Target, a DUF4351 domain-containing protein from Nocardia (possibly just one domain of it): MEKSPNATNDLFSLFTYISKVSETNARNLGRVVDQLGPLAKEIAITTAEQLRAEGEAKTLLRQLALKFGPLPDEVVDRIHAGDSAELETWAERVLTATTLDEFFA

Starting nanobody: QVQLQESGGGLVQAGGSLRLSCAASGSISRGSRMGWYRQAPGKEREFVATINGYGRAKYADSVKGRFTISRDNAKNTVYLQMNSLKPEDTAVYYCAVTGRSYTGYRYYFDYWGQGTQVTVSS

This is the structural model for those sequences.
Amino acid sequence: MEKSPNATNDLFSLFTYISKVSETNARNLGRVVDQLGPLAKEIAITTAEQLRAEGEAKTLLRQLALKFGPLPDEVVDRIHAGDSAELETWAERVLTATTLDEFFA
Amino acid sequence: QVQLQESGGGLVQAGGSLRLSCAASGSISRGSRMGWYRQAPGKEREFVATINGYGRAKYADSVKGRFTISRDNAKNTVYLQMNSLKPEDTAVYYCAVTGRSYTGYRYYFDYWGQGTQVTVSS
């Protein structure tokens, strides 16, 4: 019998959906997470980190567009794929890079 | 829907090498992550390595320096080169892909392969 991580995937999908489409305040989400135990807390923390990174990516894209003009779709996609460490590095480089090639070097 | 097919598992002596492959059917965004997880008998599934289509790789501490993940975007295929294998690397290795909608969000669930057995004998 093959074991599946369906419960973890289901919880991640649920928290991502709730966070993106819900006006549910953080207190209500926290109470649900606490009732589900340590696994649910880990998934909620990971979801919050992902949403924070998405906000950081939006800010960086605005800065890049102000500096370099309209951005190619691949640049936009690459920034949205960035993790927190990449986004931090790129946020520093936008201050000094003179071309998009230098920015991604 | 994305379907994943792993290959390259098998039996190898400690210190040896194996190369796992995982081919995905369907369209995979360059920003989506493809990766490897593993599950040993009696243990929880654990992260091994992940890579996106821009080359950003991450590794579990237990495999850093020994395993290398790579990805061929044209073939929708991810590879795991496993060197200096140890008996504790014995596990079923699962390929995984994170989904991504065209609104910029990942899908709410990952796609998983069937798994391939890796056995490292002493």

The site is largely helical, with acidic side chains flanking a short loop at target Gly82 and Asp83. At the start, binder Arg30 in CDR1 pairs with target Glu74, while CDR2 lies along the target from Glu74 to Glu86. Numbering is sequential along each chain, not by an antibody scheme. Every structure and binding verdict here comes from computation, not experiment.

The first mutant combines Y108E and F109D in CDR3. Binder Tyr108 grazes target Asn9 and Phe12, and Phe109 has no lasting partner. Predicted affinity class: severely compromised. No reliable pose emerges, perhaps because two carboxylates are poor substitutes for rings near a hydrophobic side chain.

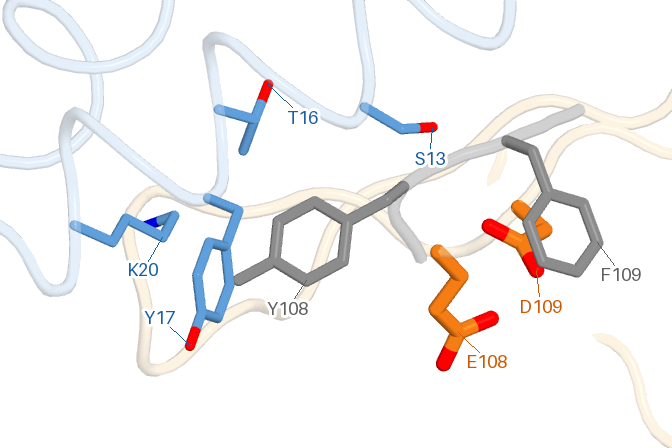
Y108E and F109D overlaid on the earlier pose near target Ser13, Thr16, Tyr17 and Lys20, with old side chains gray, new ones orange and target residues blue. Throughout, dashed lines are the polar contacts of just the one model drawn; the text goes by what most predictions agree on, which may be fewer bonds.

R30Y with Y54W alters the binder's salt bridge to target Glu74 and the tyrosine lying against target Glu74, Asp77, Arg78 and Ala81. One would expect this mutant to bind more weakly than the running best. Its placement is uncertain. Losing the charge pair could be responsible, but the two changes are not separated.

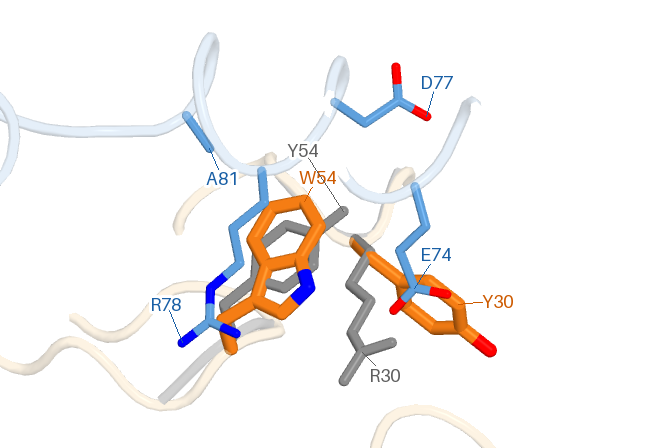
R30Y and Y54W overlaid near target Glu74, Asp77, Arg78 and Ala81.

K58I is paired with Y108E. Binder Lys58 rests on target Asp83 and forms a salt bridge with it, while Tyr108 only brushes the target. Affinity is estimated to be far lower than that of the running best. The pose is unresolved, and isoleucine would leave Asp83 without this polar partner.

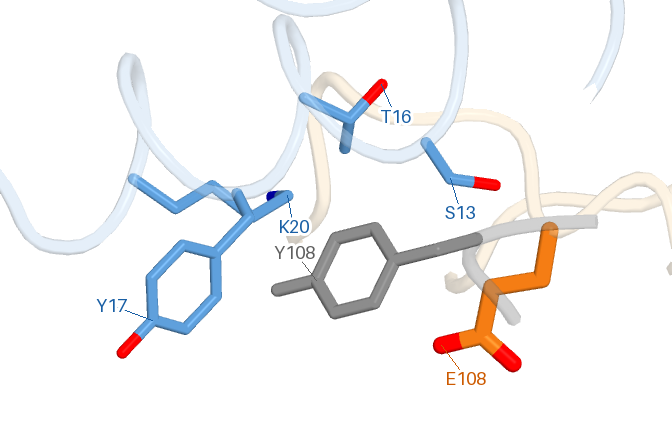
Y108E overlaid near target Ser13, Thr16, Tyr17 and Lys20.

Y54R and K58Y replace the binder's ring beside target Arg78 and its lysine at Asp83. I read the prediction as a large loss for binding. No dependable pose forms. The pair plausibly sacrifices a salt bridge while bringing positive charge close to Arg78.

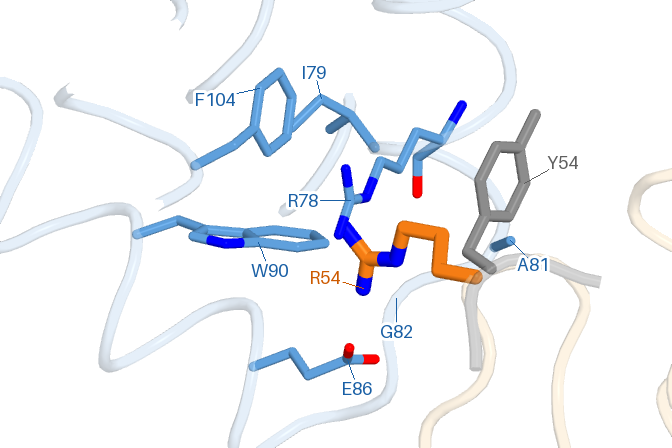
Y54R overlaid near target Arg78, Ala81, Glu86 and Trp90.

R30H and R100L remove two binder arginines, one paired with target Glu74 and one skimming Asp77. Predicted affinity class: severely compromised. The model cannot settle on a pose, possibly because the binder has less positive charge to offer this acidic helix.

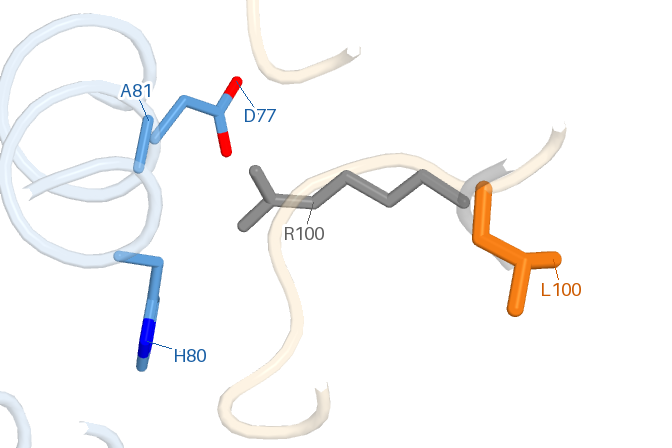
R100L overlaid near target Asp77, His80 and Ala81.

Y54W returns with T98S. Binder Tyr54 covers target Glu74, Asp77, Arg78 and Ala81, and Thr98 has no stable contact. One would expect tighter binding than with the running best, and both changes carry forward. The pose shifts, and Trp54 keeps those neighbours while adding a hydrogen bond to Glu74. Ser98 stays out of contact. The indole's broad face and NH donor offer a likely explanation, though neither change is isolated. In hindsight, R30Y looks like the earlier pair's liability.

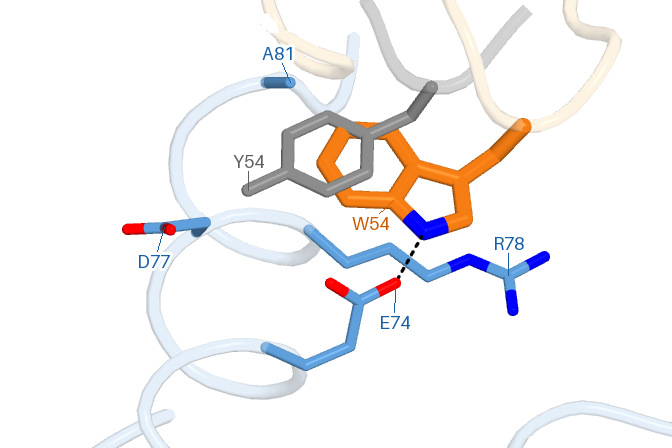
Y54W beside target Glu74, Asp77, Arg78 and Ala81.

G31I comes with W54Y. Binder Gly31 lightly touches target Ala81, and Trp54 supplies the packing and hydrogen bond just described. Estimated affinity falls far below that of the running best. With no trustworthy pose, crowding by isoleucine and loss of the indole are both candidate causes.

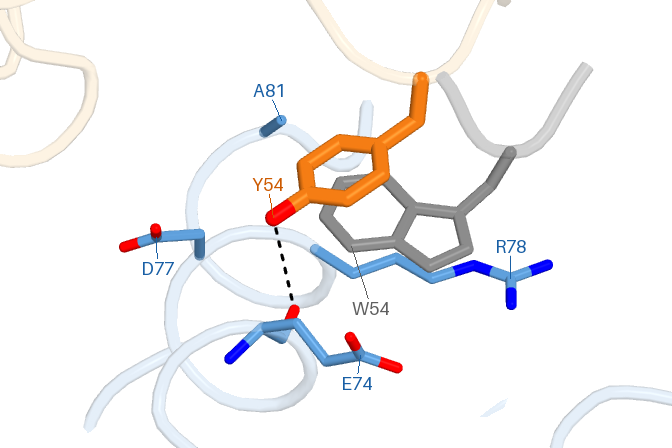
W54Y beside target Glu74, Asp77, Arg78 and Ala81.

Next come R56L and Y108M. Binder Arg56 forms salt bridges with target Asp83 and Glu86, and Tyr108 now hydrogen-bonds to Asn9. As I read it, the pair is a predicted loss for binding. The pose becomes uncertain. Leucine cannot compensate two carboxylates, which may matter whatever methionine contributes.

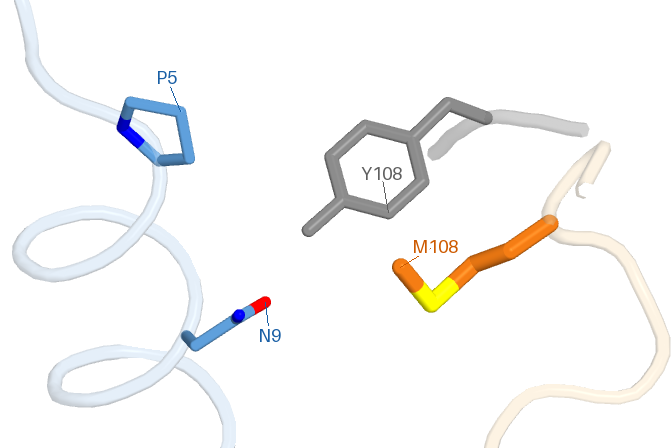
Y108M overlaid near target Pro5 and Asn9.

G31I is tried with W54Q, again changing the binder's glycine near target Ala81 and its indole at Glu74. Predicted affinity class: severely compromised. No convincing pose appears. Glutamine can donate a hydrogen bond but offers little packing surface, and G31I again clouds the interpretation.

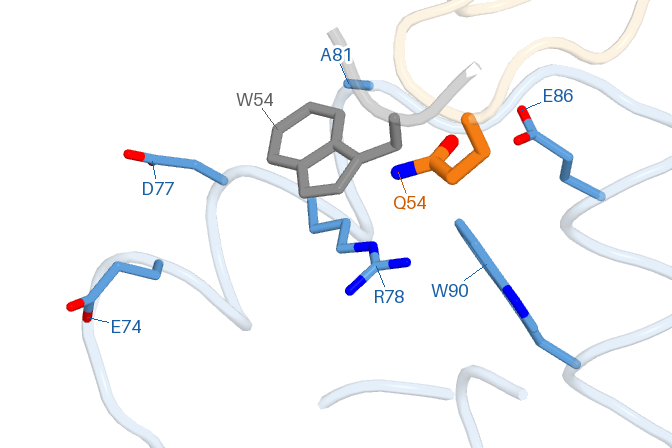
W54Q near target Glu74, Asp77, Arg78 and Ala81.

N52S and R106Y change two binder residues with little contact: Asn52 grazes target Ala81, and Arg106 has no consistent partner. One would expect much weaker binding than with the running best. The mutant lacks a reliable pose, and the old contacts do not explain why.

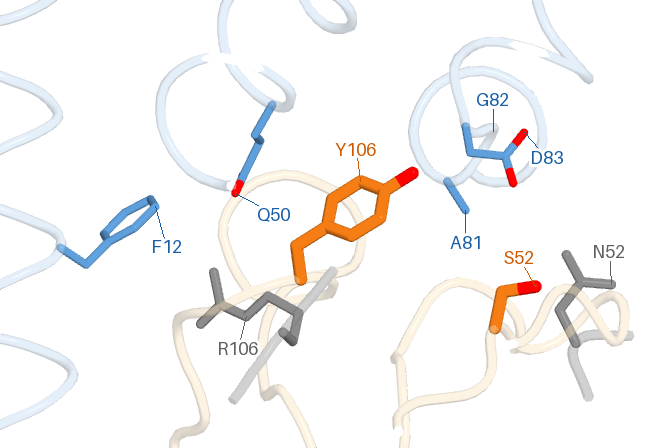
N52S and R106Y with target Phe12, Gln50, Ala81 and Asp83.

K58H joins Y108M, replacing the binder's salt bridge to target Asp83 and its hydrogen bond to Asn9. Affinity is estimated to be higher than that of the running best, so both changes stay. His58 rests on Asp83 and hydrogen-bonds to it, while Met108 settles against target Thr8, Phe12, Ile43 and Thr46. A flexible, nonpolar side chain plausibly suits that patch, unlike the glutamate tried earlier. The credit remains shared, but R56L becomes the likelier problem in the previous Y108M mutant.

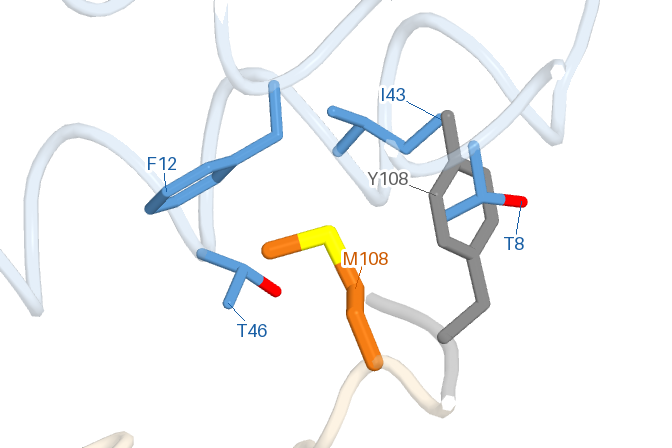
Y108M near target Thr8, Phe12, Ile43 and Thr46, with the old binder laid onto the new pose.

R56Y alone changes the binder arginine that now pairs with target Asp83 and leans on Glu86. To my eye, the prediction is a large loss for binding. The pose is no longer defined. Together with the leucine mutant, this suggests that the acidic pair needs positive charge here.

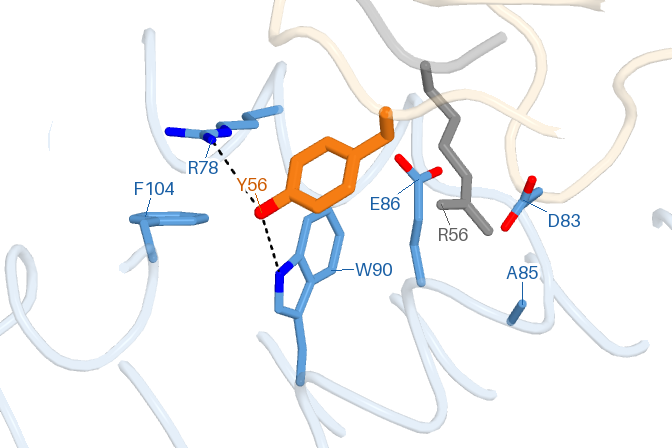
R56Y near target Arg78, Asp83, Glu86 and Trp90.

W54Y is combined with R106Y. Binder Trp54 bonds to target Glu74 and lies against Asp77, Arg78 and Ala81, while Arg106 has by now acquired a salt bridge to Glu42. Predicted affinity class: severely compromised. No credible pose remains. Each change disturbs a link to a glutamate, so either could be responsible.

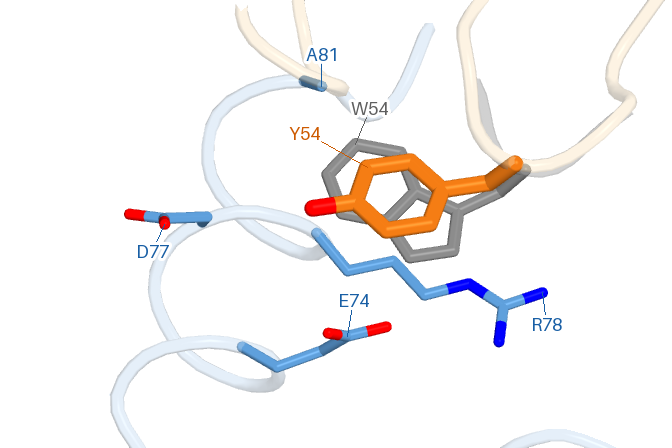
W54Y overlaid near target Glu74, Asp77, Arg78 and Ala81.

N52D changes only the binder asparagine that brushes target Ala81. One would expect this mutant to bind far more weakly than the running best. Its placement is unresolved. So light a contact explains little, though aspartate may disrupt CDR2 or be repelled by the acidic surface.

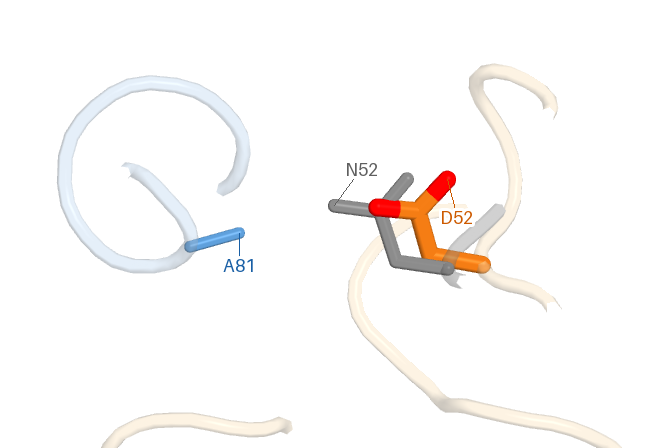
N52D beside target Ala81.

T103H changes a CDR3 threonine that hydrogen-bonds to target Gln50, including through backbone, and rests on Ala81 and Gly82. Estimated affinity is higher than that of the running best, and the change is kept. His103 retains the backbone bond, nestles against target Gln50, Ala53, Glu54 and His80, and hydrogen-bonds to the backbone of His80 and Gly82. Its polar ring seems to bridge two stretches of the target more fully than threonine can. Elsewhere, binder Tyr107 gains a bond to target Glu42 and takes over contact with Thr8 from Met108.

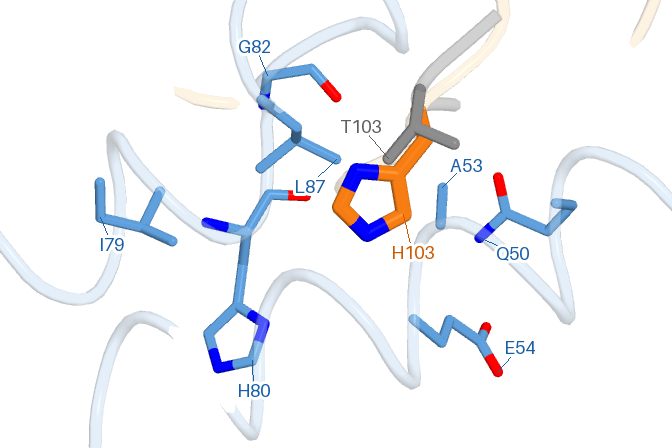
T103H among target Gln50, Ala53, Glu54, His80 and Gly82.

W54N alone replaces the binder indole that bonds to target Glu74 and covers Asp77, Arg78 and Ala81. I take the prediction as a large loss for binding. No firm pose is found. As the glutamine mutant hinted, a donor without a broad ring appears insufficient.

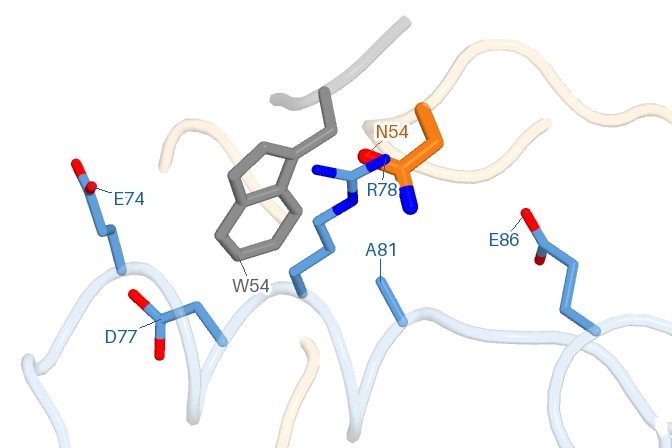
W54N near target Glu74, Asp77, Arg78 and Ala81.

S101G and D110E come together in CDR3. Binder Ser101 skims target His80 and Ala81, and Asp110 hydrogen-bonds to Asn9. Predicted affinity class: improved, and both changes carry forward. Gly101 makes a backbone hydrogen bond to target Gln50, whereas Glu110 only brushes Asn6 and Asn9. Binder Trp54 loses contact with target Ala81, and binder Tyr102 with Gln50. Glycine may let the loop adopt a better backbone geometry, but these mixed contacts do not establish which change helps.

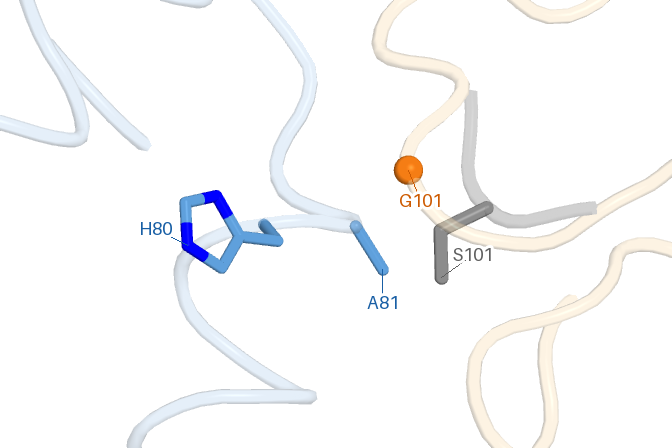
S101G beside target His80 and Ala81.

N52W puts a large ring where the binder's asparagine just reaches target Ala81. One would expect far weaker binding than with the running best. The pose is indeterminate. Smaller, acidic and bulky replacements have now all fared badly, serine only in a pair, suggesting that Asn52 helps shape CDR2.

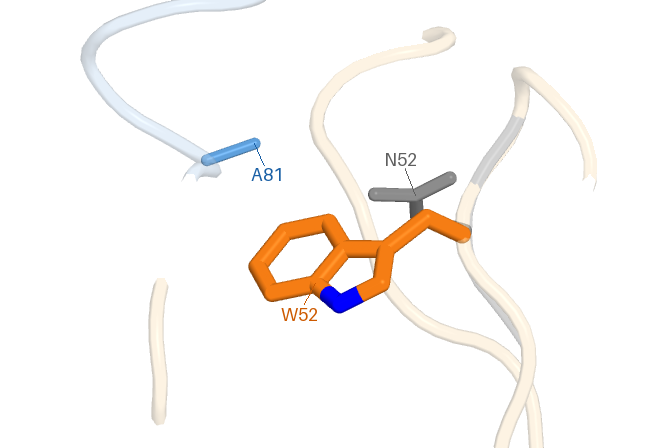
N52W overlaid beside target Ala81.

W54Y and H103T restore two starting residues, replacing the binder's indole at target Glu74 and its histidine between Gln50 and His80. Affinity is estimated to be far lower than that of the running best. In a shifted pose, Tyr54 bonds to target Asp77 instead of Glu74 and rests on Arg78 and Ala81, while Thr103 merely grazes Gln50 and Ala81. Binder Gly101 loses its bond to Gln50, although binder Tyr105 moves against that residue. The lost histidine network probably contributes, given its earlier predicted benefit as a single change.

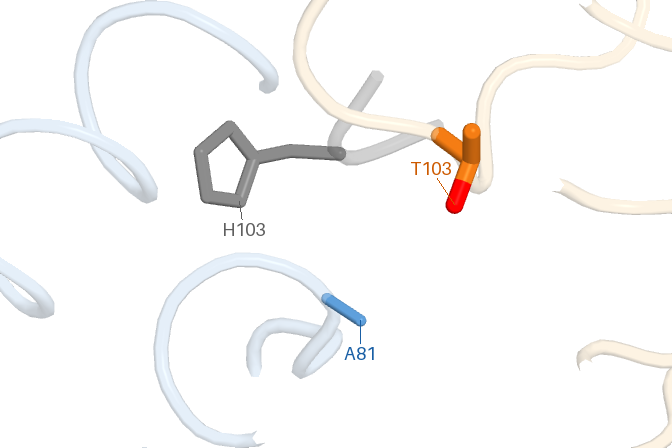
H103T beside target Ala81, with the old binder laid onto the new pose.

The best design overall carries Y54W, K58H, T98S, S101G, T103H, Y108M and D110E. It has a confidently modelled interface and is predicted to bind far better than the start.

Final sequence: QVQLQESGGGLVQAGGSLRLSCAASGSISRGSRMGWYRQAPGKEREFVATINGWGRAHYADSVKGRFTISRDNAKNTVYLQMNSLKPEDTAVYYCAVSGRGYHGYRYMFEYWGQGTQVTVSS

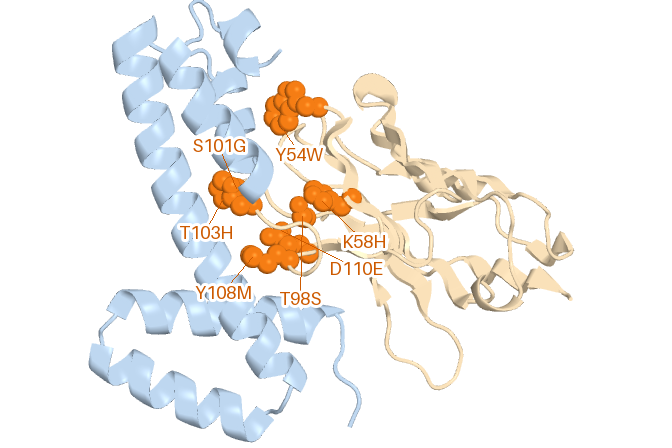
The final complex, with the target pale blue, the binder pale orange and side chains that differ from the start as orange spheres.

Along the target's acidic stretch, the predictions favor binder Arg30 opposite Glu74, Trp54 bonding to Glu74 and covering Asp77 and Arg78, and Arg56 at Asp83 and Glu86. At binder position 58, histidine preserves a polar link to Asp83. In CDR3, they favor His103 bridging target Gln50 and the His80 to Gly82 backbone, with Gly101 also bonding to Gln50. Binder Tyr107 covers target Thr8, Glu42, Ile43 and Thr46, nonpolar Met108 meets Phe12, and Phe109 makes a backbone bond to Asn9. Framework Arg45 and Trp112 rest on target Pro5.

Single changes give the firmest guidance: the predictions favor histidine over threonine at binder position 103, and keeping Asn52, Trp54 and Arg56. With less certainty, since these changes came in pairs, they argue against acids at 108 and 109, isoleucine at 31, isoleucine or tyrosine at 58, and removing arginine from 30, 100 or 106.